# A nanobody against an S4 domain: pairing with the N-terminal strand

The surface this nanobody covered was the N-terminal strand of its target, together with the end of a neighbouring helix and the loop beyond it. The target was an RNA-binding S4 domain-containing protein from Eubacteriales. Every structure and binding effect described here was computed, not measured.

Target sequence: MKQQISIDTPFIRLCDLLKYSGAAETGGQAKLVIQSGEVLVNGEVCTMRGKKLYHGDVAAYGGAEYEVCAPSSGSPAPEDPDTAAQPNTPHAGT

Starting nanobody: QVQLQESGGGLVQAGGSLRVSCAASGRIDSSYAMAWFRQAPGKEREFLAAMVKRGIRVYGDSVRGRFTISRDYAKNSVDLQLDGLRPEDTAVYYCAAWRISRGRNIESAVEYWGQGTQVTVSS

Structure prediction before any mutation:
């Protein structure tokens, strides 16, 4: 199974991707499956729940793939002001 | 009372386009995710697309690139543009809404379902 996650920002955190895609039911479940090594990013195991995924990045979990699509610099900008207010949260190192 | 009401379904030729719309009551505000599903006779209900947060859209693989979700927060509505329609897209199309923090998988998290609108694609 393959889904597309289309975002208006440059990136989405891996835990948010799993939560919003429905691959994980909660942020807590997303954290658990990531930290247990069950999630791949671009074919490599990723245990950082705050890993930033950019345009073209692919997360894999549970036999499904989730491709991130972000706006390109050459496209007309969508008018969606809520995403501009989203703070970048620094991830505490793991 | 109806919280989600779909419209825009109908009969269309293969290769054609339709836009289905879902009007939401004010109880369903911007803190809700909104989505489209469909169900063909004898098949399980299928996820199509969701606007899960402002600026974040999820598309199922079978409709990737053909269907586009959009949401108008001022009108409190969500639309699904259906392009490149095929006879296998014939189904009842359902609008759905949930608060993202209610977290099970998308379908089991749904708090509100619309009554559905029929889309029929002739060959």
């Amino acid at each position: 199974m393959k889904q597309q996650i289309s975002i208006d920002t440059p990136f989405i955190r891996l835990c948010d991707l799993l939560k919003y895609s429905g691959a994980a039911e909660t942020g807590g479940q997303a954290k658990l499956v990531i930290q247990s090594g069950e999630v791949l990013v671009n074919g490599e195991v990723c245990t950082m729940r705050g890993k930033k995924l950019y345009h073209g990045d692919v997360a894999a979990y549970g036999g499904a793939e989730y491709e991130v699509c972000a706006p390109s610099s050459g496209s007309p900008a969508p008018e969606d002001p809520d995403t501009a207010a989203q703070p970048n949260t620094p991830h505490a190192g793991t | 009372q109806v919280q989600l009401q779909e419209s825009g379904g109908g009969l269309v030729q293969a290769g054609g386009s339709l836009r289905v719309s879902c009007a939401a009551s004010g109880r369903i505000d911007s803190s809700y995710a909104m989505a489209w599903f469909r169900q063909a006779p004898g098949k399980e209900r299928e996820f199509l697309a969701a606007m899960v947060k402002r600026g974040i859209r999820v598309y199922g693989d079978s409709v990737r690139g053909r269907f586009t979700i959009s949401r108008d927060y001022a009108k409190n509505s969500v639309d699904l543009q259906l392009d490149g329609l095929r006879p296998e897209d014939t189904a009842v199309y359902y609008c759905a809404a949930w608060r993202i923090s209610r977290g099970r998988n998308i379908e089991s998290a749904v708090e509100y379902w619309g009554q559905g609108t029929q889309v029929t694609v002739s060959s």

Numbering is sequential along each chain, without an antibody scheme. The binder's CDR2 ran alongside target Q4 to D8 and leaned against target Y20, while CDR3 reached toward target E25. Each design was made from, and compared with, the best one so far, called the reference.

## The helix end and its loop

The first substitution was N105L in CDR3, where the asparagine had only grazed target G22. The variant's predicted interaction gained strength over the starting nanobody. Leucine lightly touched target Y20, S21 and G22, although binder I100 lost contact with Y20. A long nonpolar side chain probably covered the helix end better, and this design became the reference.

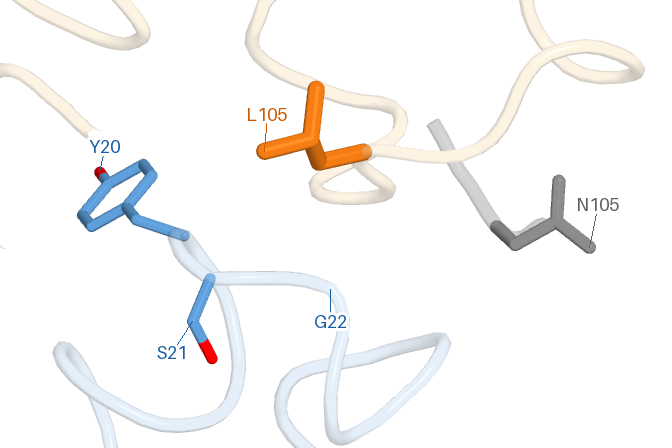
N105L near target Y20, S21 and G22, with the old side chain gray, the new one orange and target residues blue. These views use one predicted model apiece and draw its polar contacts as dashes; the discussion ignores those that don't recur across predictions.

Next came R54E with R104T. Binder R54 had no steady target contact, whereas R104 lay against target E25 and formed a salt bridge with it. Together they produced a gain in predicted binding, and both were kept. E54 stayed clear of the target and T104 still touched E25, but the salt bridge was gone, as was a hydrogen bond from binder K53 to target Y20. The contacts did not explain the gain, and neither substitution could be credited alone.

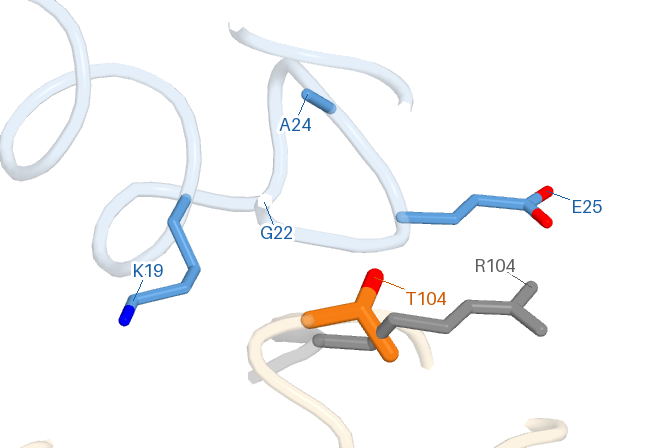
R104T beside target K19, G22, A24 and E25.

## Along the paired strand

G55P replaced a CDR2 glycine whose backbone hydrogen-bonded to that of target D8. Per the model, it sharply lowered affinity. No reliable pose emerged. Proline lacks an amide hydrogen and restricts the backbone, either of which could have disrupted the pairing.

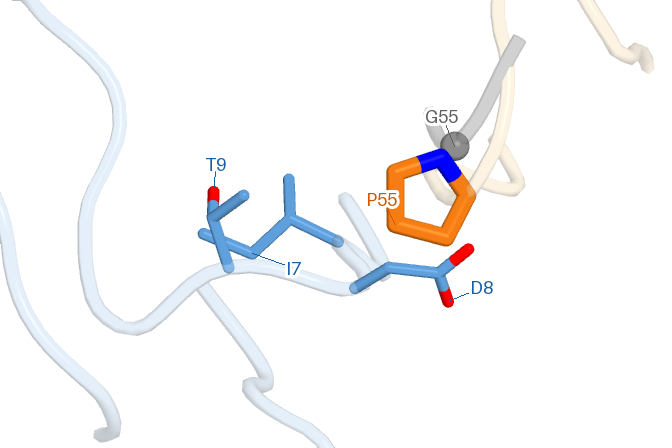
G55P laid onto the earlier pose, near target I7, D8 and T9.

Further along, Y59W changed a tyrosine that paired with the backbone of target Q4 and rested against Q4 and S6. Predicted binding was greatly diminished. The model could not place this binder with confidence; perhaps the larger indole did not lie across the strand as tyrosine had.

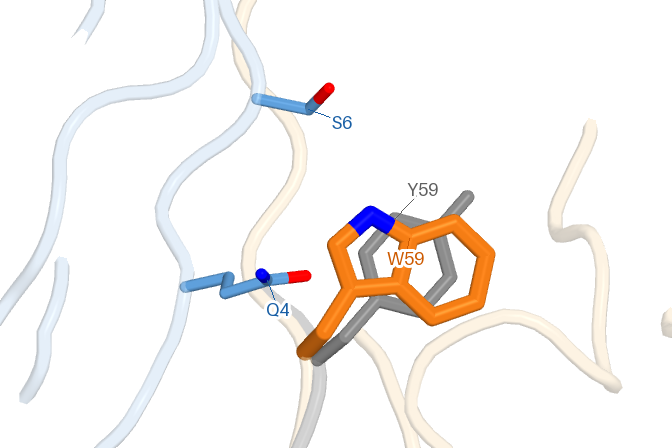
Y59W beside target Q4 and S6.

V58T put a hydroxyl on a side chain that sat against target I5. After this substitution, the binder was predicted to bind more loosely. Threonine still met I5, reached target S21 and hydrogen-bonded to the backbone of Y20, but binder Y59 stopped resting against target Q4. The new bond apparently did not repay the cost of a polar group in a hydrophobic contact.

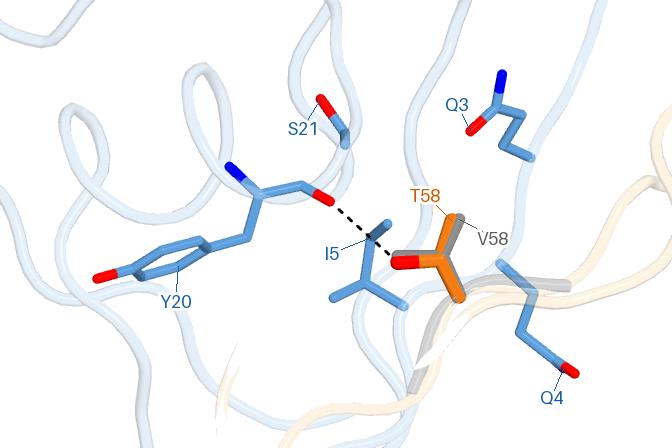
V58T among target Q3, Q4, I5, Y20 and S21.

One design combined G55K, at the backbone bond to target D8, with L105T, where leucine now rested against target S21. Predicted affinity went down steeply. With no dependable pose and two positions changed, the loss could not be assigned to either.

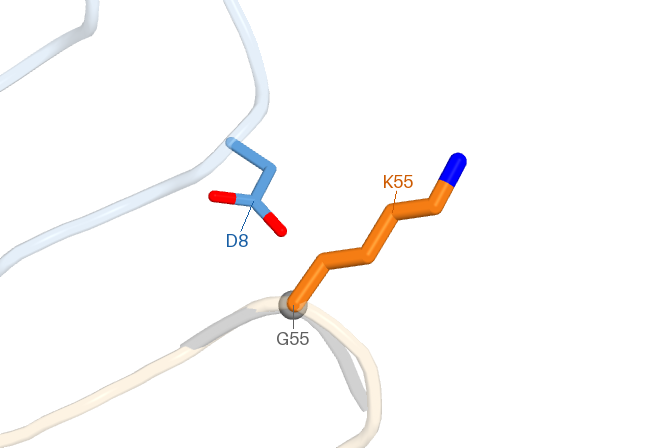
G55K next to target D8.

Another paired G55N, at the same backbone bond, with R102Y in CDR3, where arginine only brushed target E25. The modelled interaction lost strength against the reference. Asparagine kept the bond and added contact with D8, while tyrosine settled against target T26 and G27. More contact had not helped, though the separate effects remained unknown.

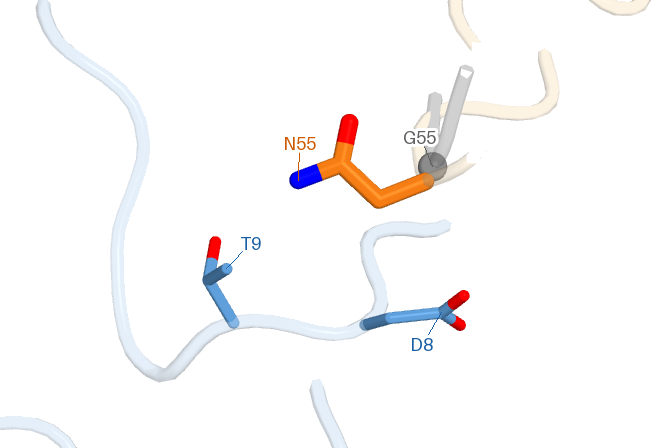
G55N beside target D8 and T9.

## Around target Y20 and D8

K53W replaced a CDR2 lysine lying against target Y20. It produced a large loss in predicted binding. No convincing complex was found, suggesting that a rigid double ring could not fit where the flexible lysine had.

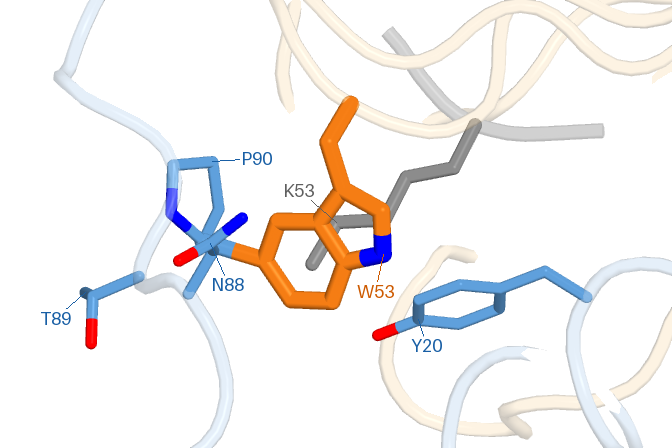
K53W with target Y20, N88, T89 and P90.

R57Q neutralised an arginine that paired with the backbone of target S6, lay against that serine and formed a salt bridge with target D8. According to the model, affinity fell a long way. Glutamine preserved both contacts with S6, so the missing salt bridge was the likely cause.

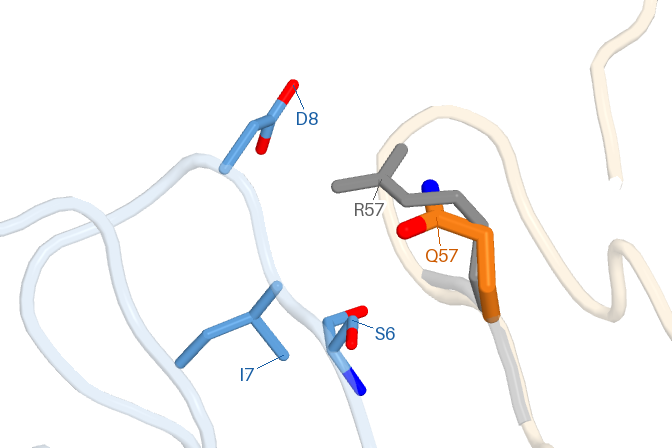
R57Q facing target S6, I7 and D8.

R57G removed altogether the side chain that had met target S6 and D8. Predicted binding was diminished. Only the backbone bond to S6 survived, again pointing to the value of the charge pair. The contacts did not explain why glycine cost less than glutamine.

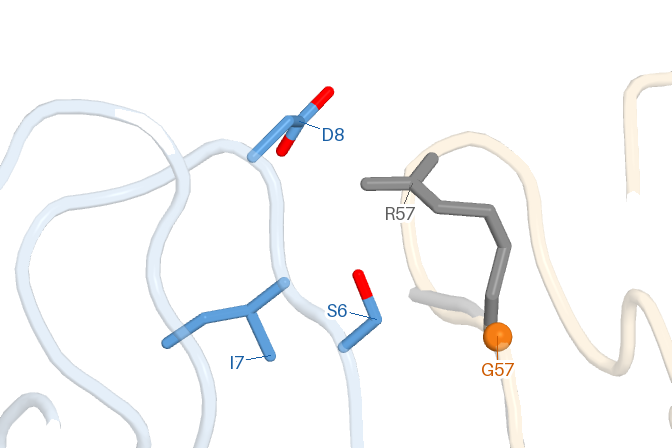
R57G facing target S6, I7 and D8.

I56Y introduced an aromatic ring where isoleucine nestled against target I7 and Y20. The binder was then expected to bind far more loosely. Its pose was uncertain; tyrosine was probably a poor match for the space between strand and helix.

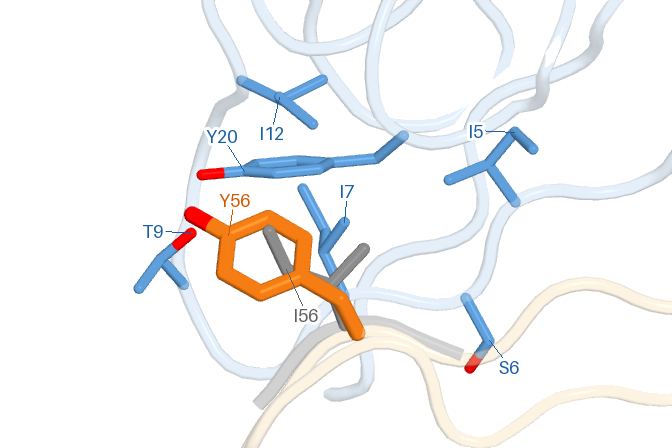
I56Y among target I5, S6, I7, T9, I12 and Y20.

G55T, made alone, gave a branched side chain to the residue paired with target D8. Computed affinity dropped sharply, even though threonine retained the backbone bond and added contact with D8. Every design replacing G55 had fared worse, suggesting that this turn needed glycine's conformational freedom.

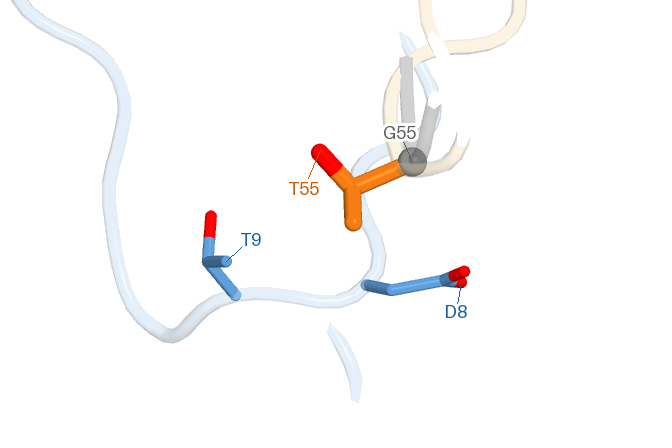
G55T beside target D8 and T9.

I56S put a small polar residue at the contact with target I7 and Y20. The predicted interaction was much weaker than that of the reference, and no trustworthy pose resulted. Taken with tyrosine, this implied a site needing both the shape and the hydrophobicity of isoleucine.

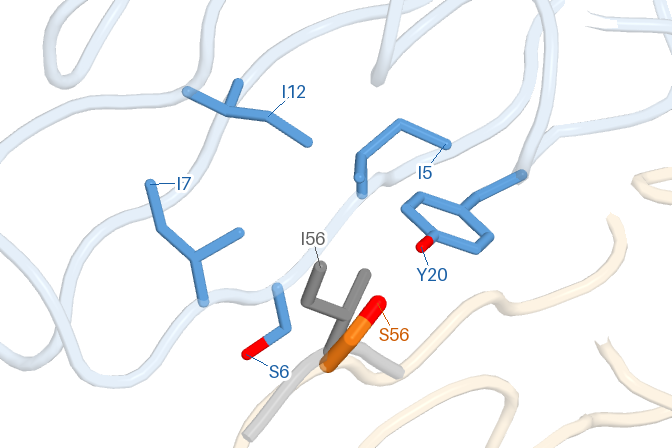
I56S laid onto the earlier pose, among target I5, S6, I7, I12 and Y20.

## The CDR3 edge

I106S changed an isoleucine that only skimmed target G22 and E25. It produced a large gain in predicted binding, and this design became the reference. Serine made no steady target contact, so the contacts offered no explanation. Possibly the loop sat more comfortably without a bulky hydrophobic group that the target hardly covered.

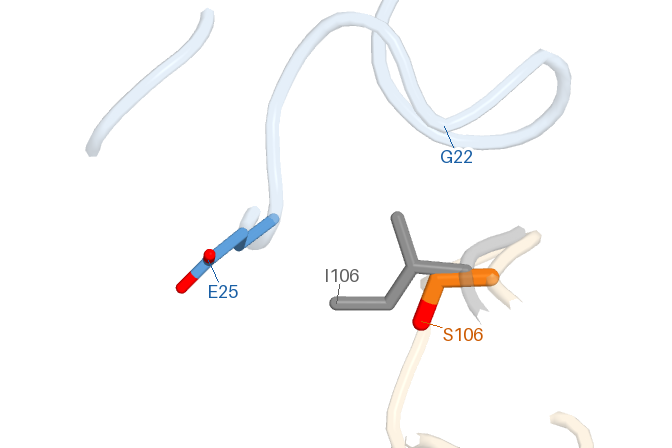
I106S near target G22 and E25.

G103S added a side chain to a loop residue with no steady target contact. Per the model, affinity was greatly lowered. Serine made only glancing contact with target K19 and E25, so the cost may have lain in the shape of the loop, which glycine leaves freer to bend.

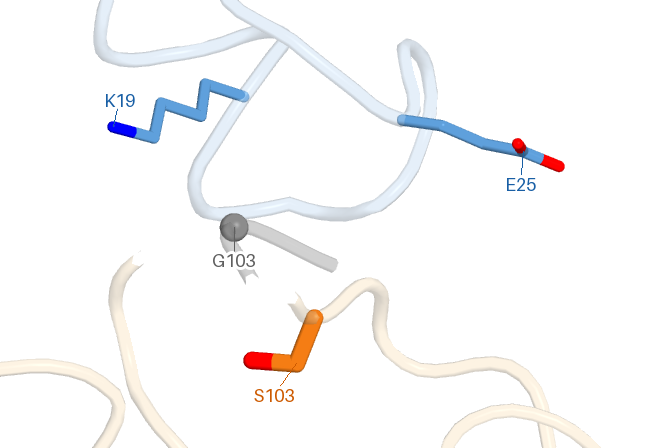
G103S near target K19 and E25.

L105V shortened the side chain resting against target S21. Predicted binding was strongly diminished. Valine scarcely reached S21, which suggested that leucine's length mattered as well as its nonpolar character.

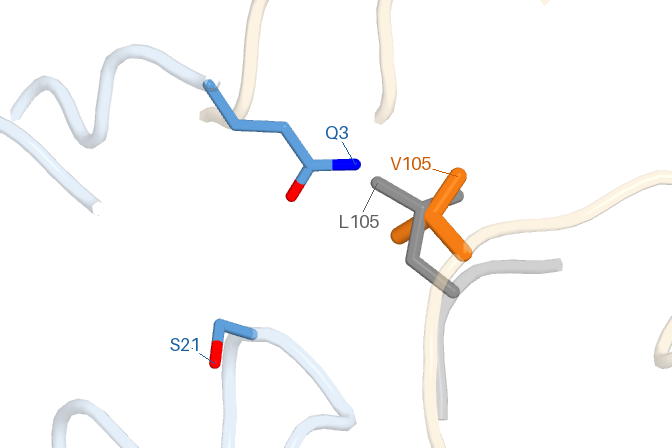
L105V near target Q3 and S21, with the old binder laid onto the new pose.

L105T, now by itself, put a polar group at that same contact with target S21. The binder was predicted to bind much more loosely. Threonine hydrogen-bonded to the S21 backbone but lost leucine's close fit. Like valine, it is short and branches near the backbone, and a hydrogen bond apparently could not compensate.

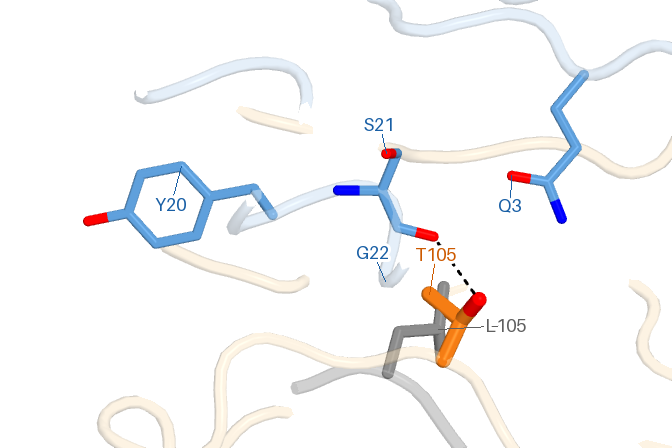
L105T among target Q3, Y20, S21 and G22.

## The complete interface

The best design carried R54E, R104T, N105L and I106S. It was predicted to bind far better than the starting nanobody, with a confidently modelled interface.

Final nanobody: QVQLQESGGGLVQAGGSLRVSCAASGRIDSSYAMAWFRQAPGKEREFLAAMVKEGIRVYGDSVRGRFTISRDYAKNSVDLQLDGLRPEDTAVYYCAAWRISRGTLSESAVEYWGQGTQVTVSS

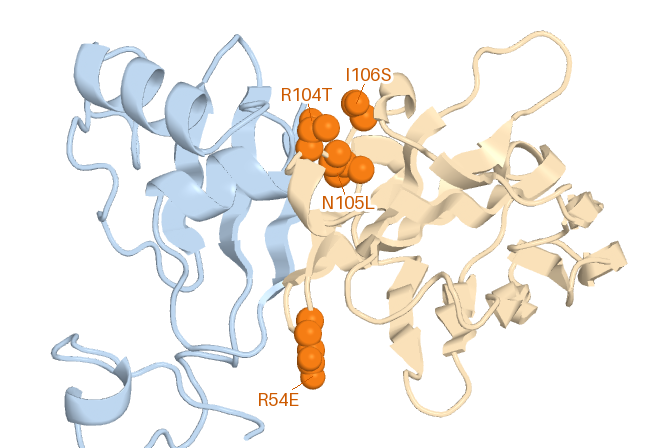
The final complex, with the target pale blue, the binder pale orange and side chains that differ from the start as orange spheres.

The predictions favored a binder that paired backbone to backbone with the target's strand: binder G55 with D8, R57 with S6, Y59 with Q4 and, in the final model, framework D61 with K2. Along this stretch they preferred glycine at 55, a positive charge at 57 to meet target D8, and tyrosine over tryptophan at 59. Between strand and helix they favored aliphatic side chains, binder I56 against target I7 and Y20 and binder V58 against target I5, with V52 and a slender K53 also covering Y20.

In CDR3, the models favored leucine at 105 against target S21, glycine at 103 and serine over isoleucine at 106. Binder T104 touched target E25, and a salt bridge there appeared dispensable. The predictions argued against larger rings at 53, 56 and 59, against replacing either glycine or the charge at 57, and against trading a snug nonpolar contact for a hydrogen bond at 58 or 105.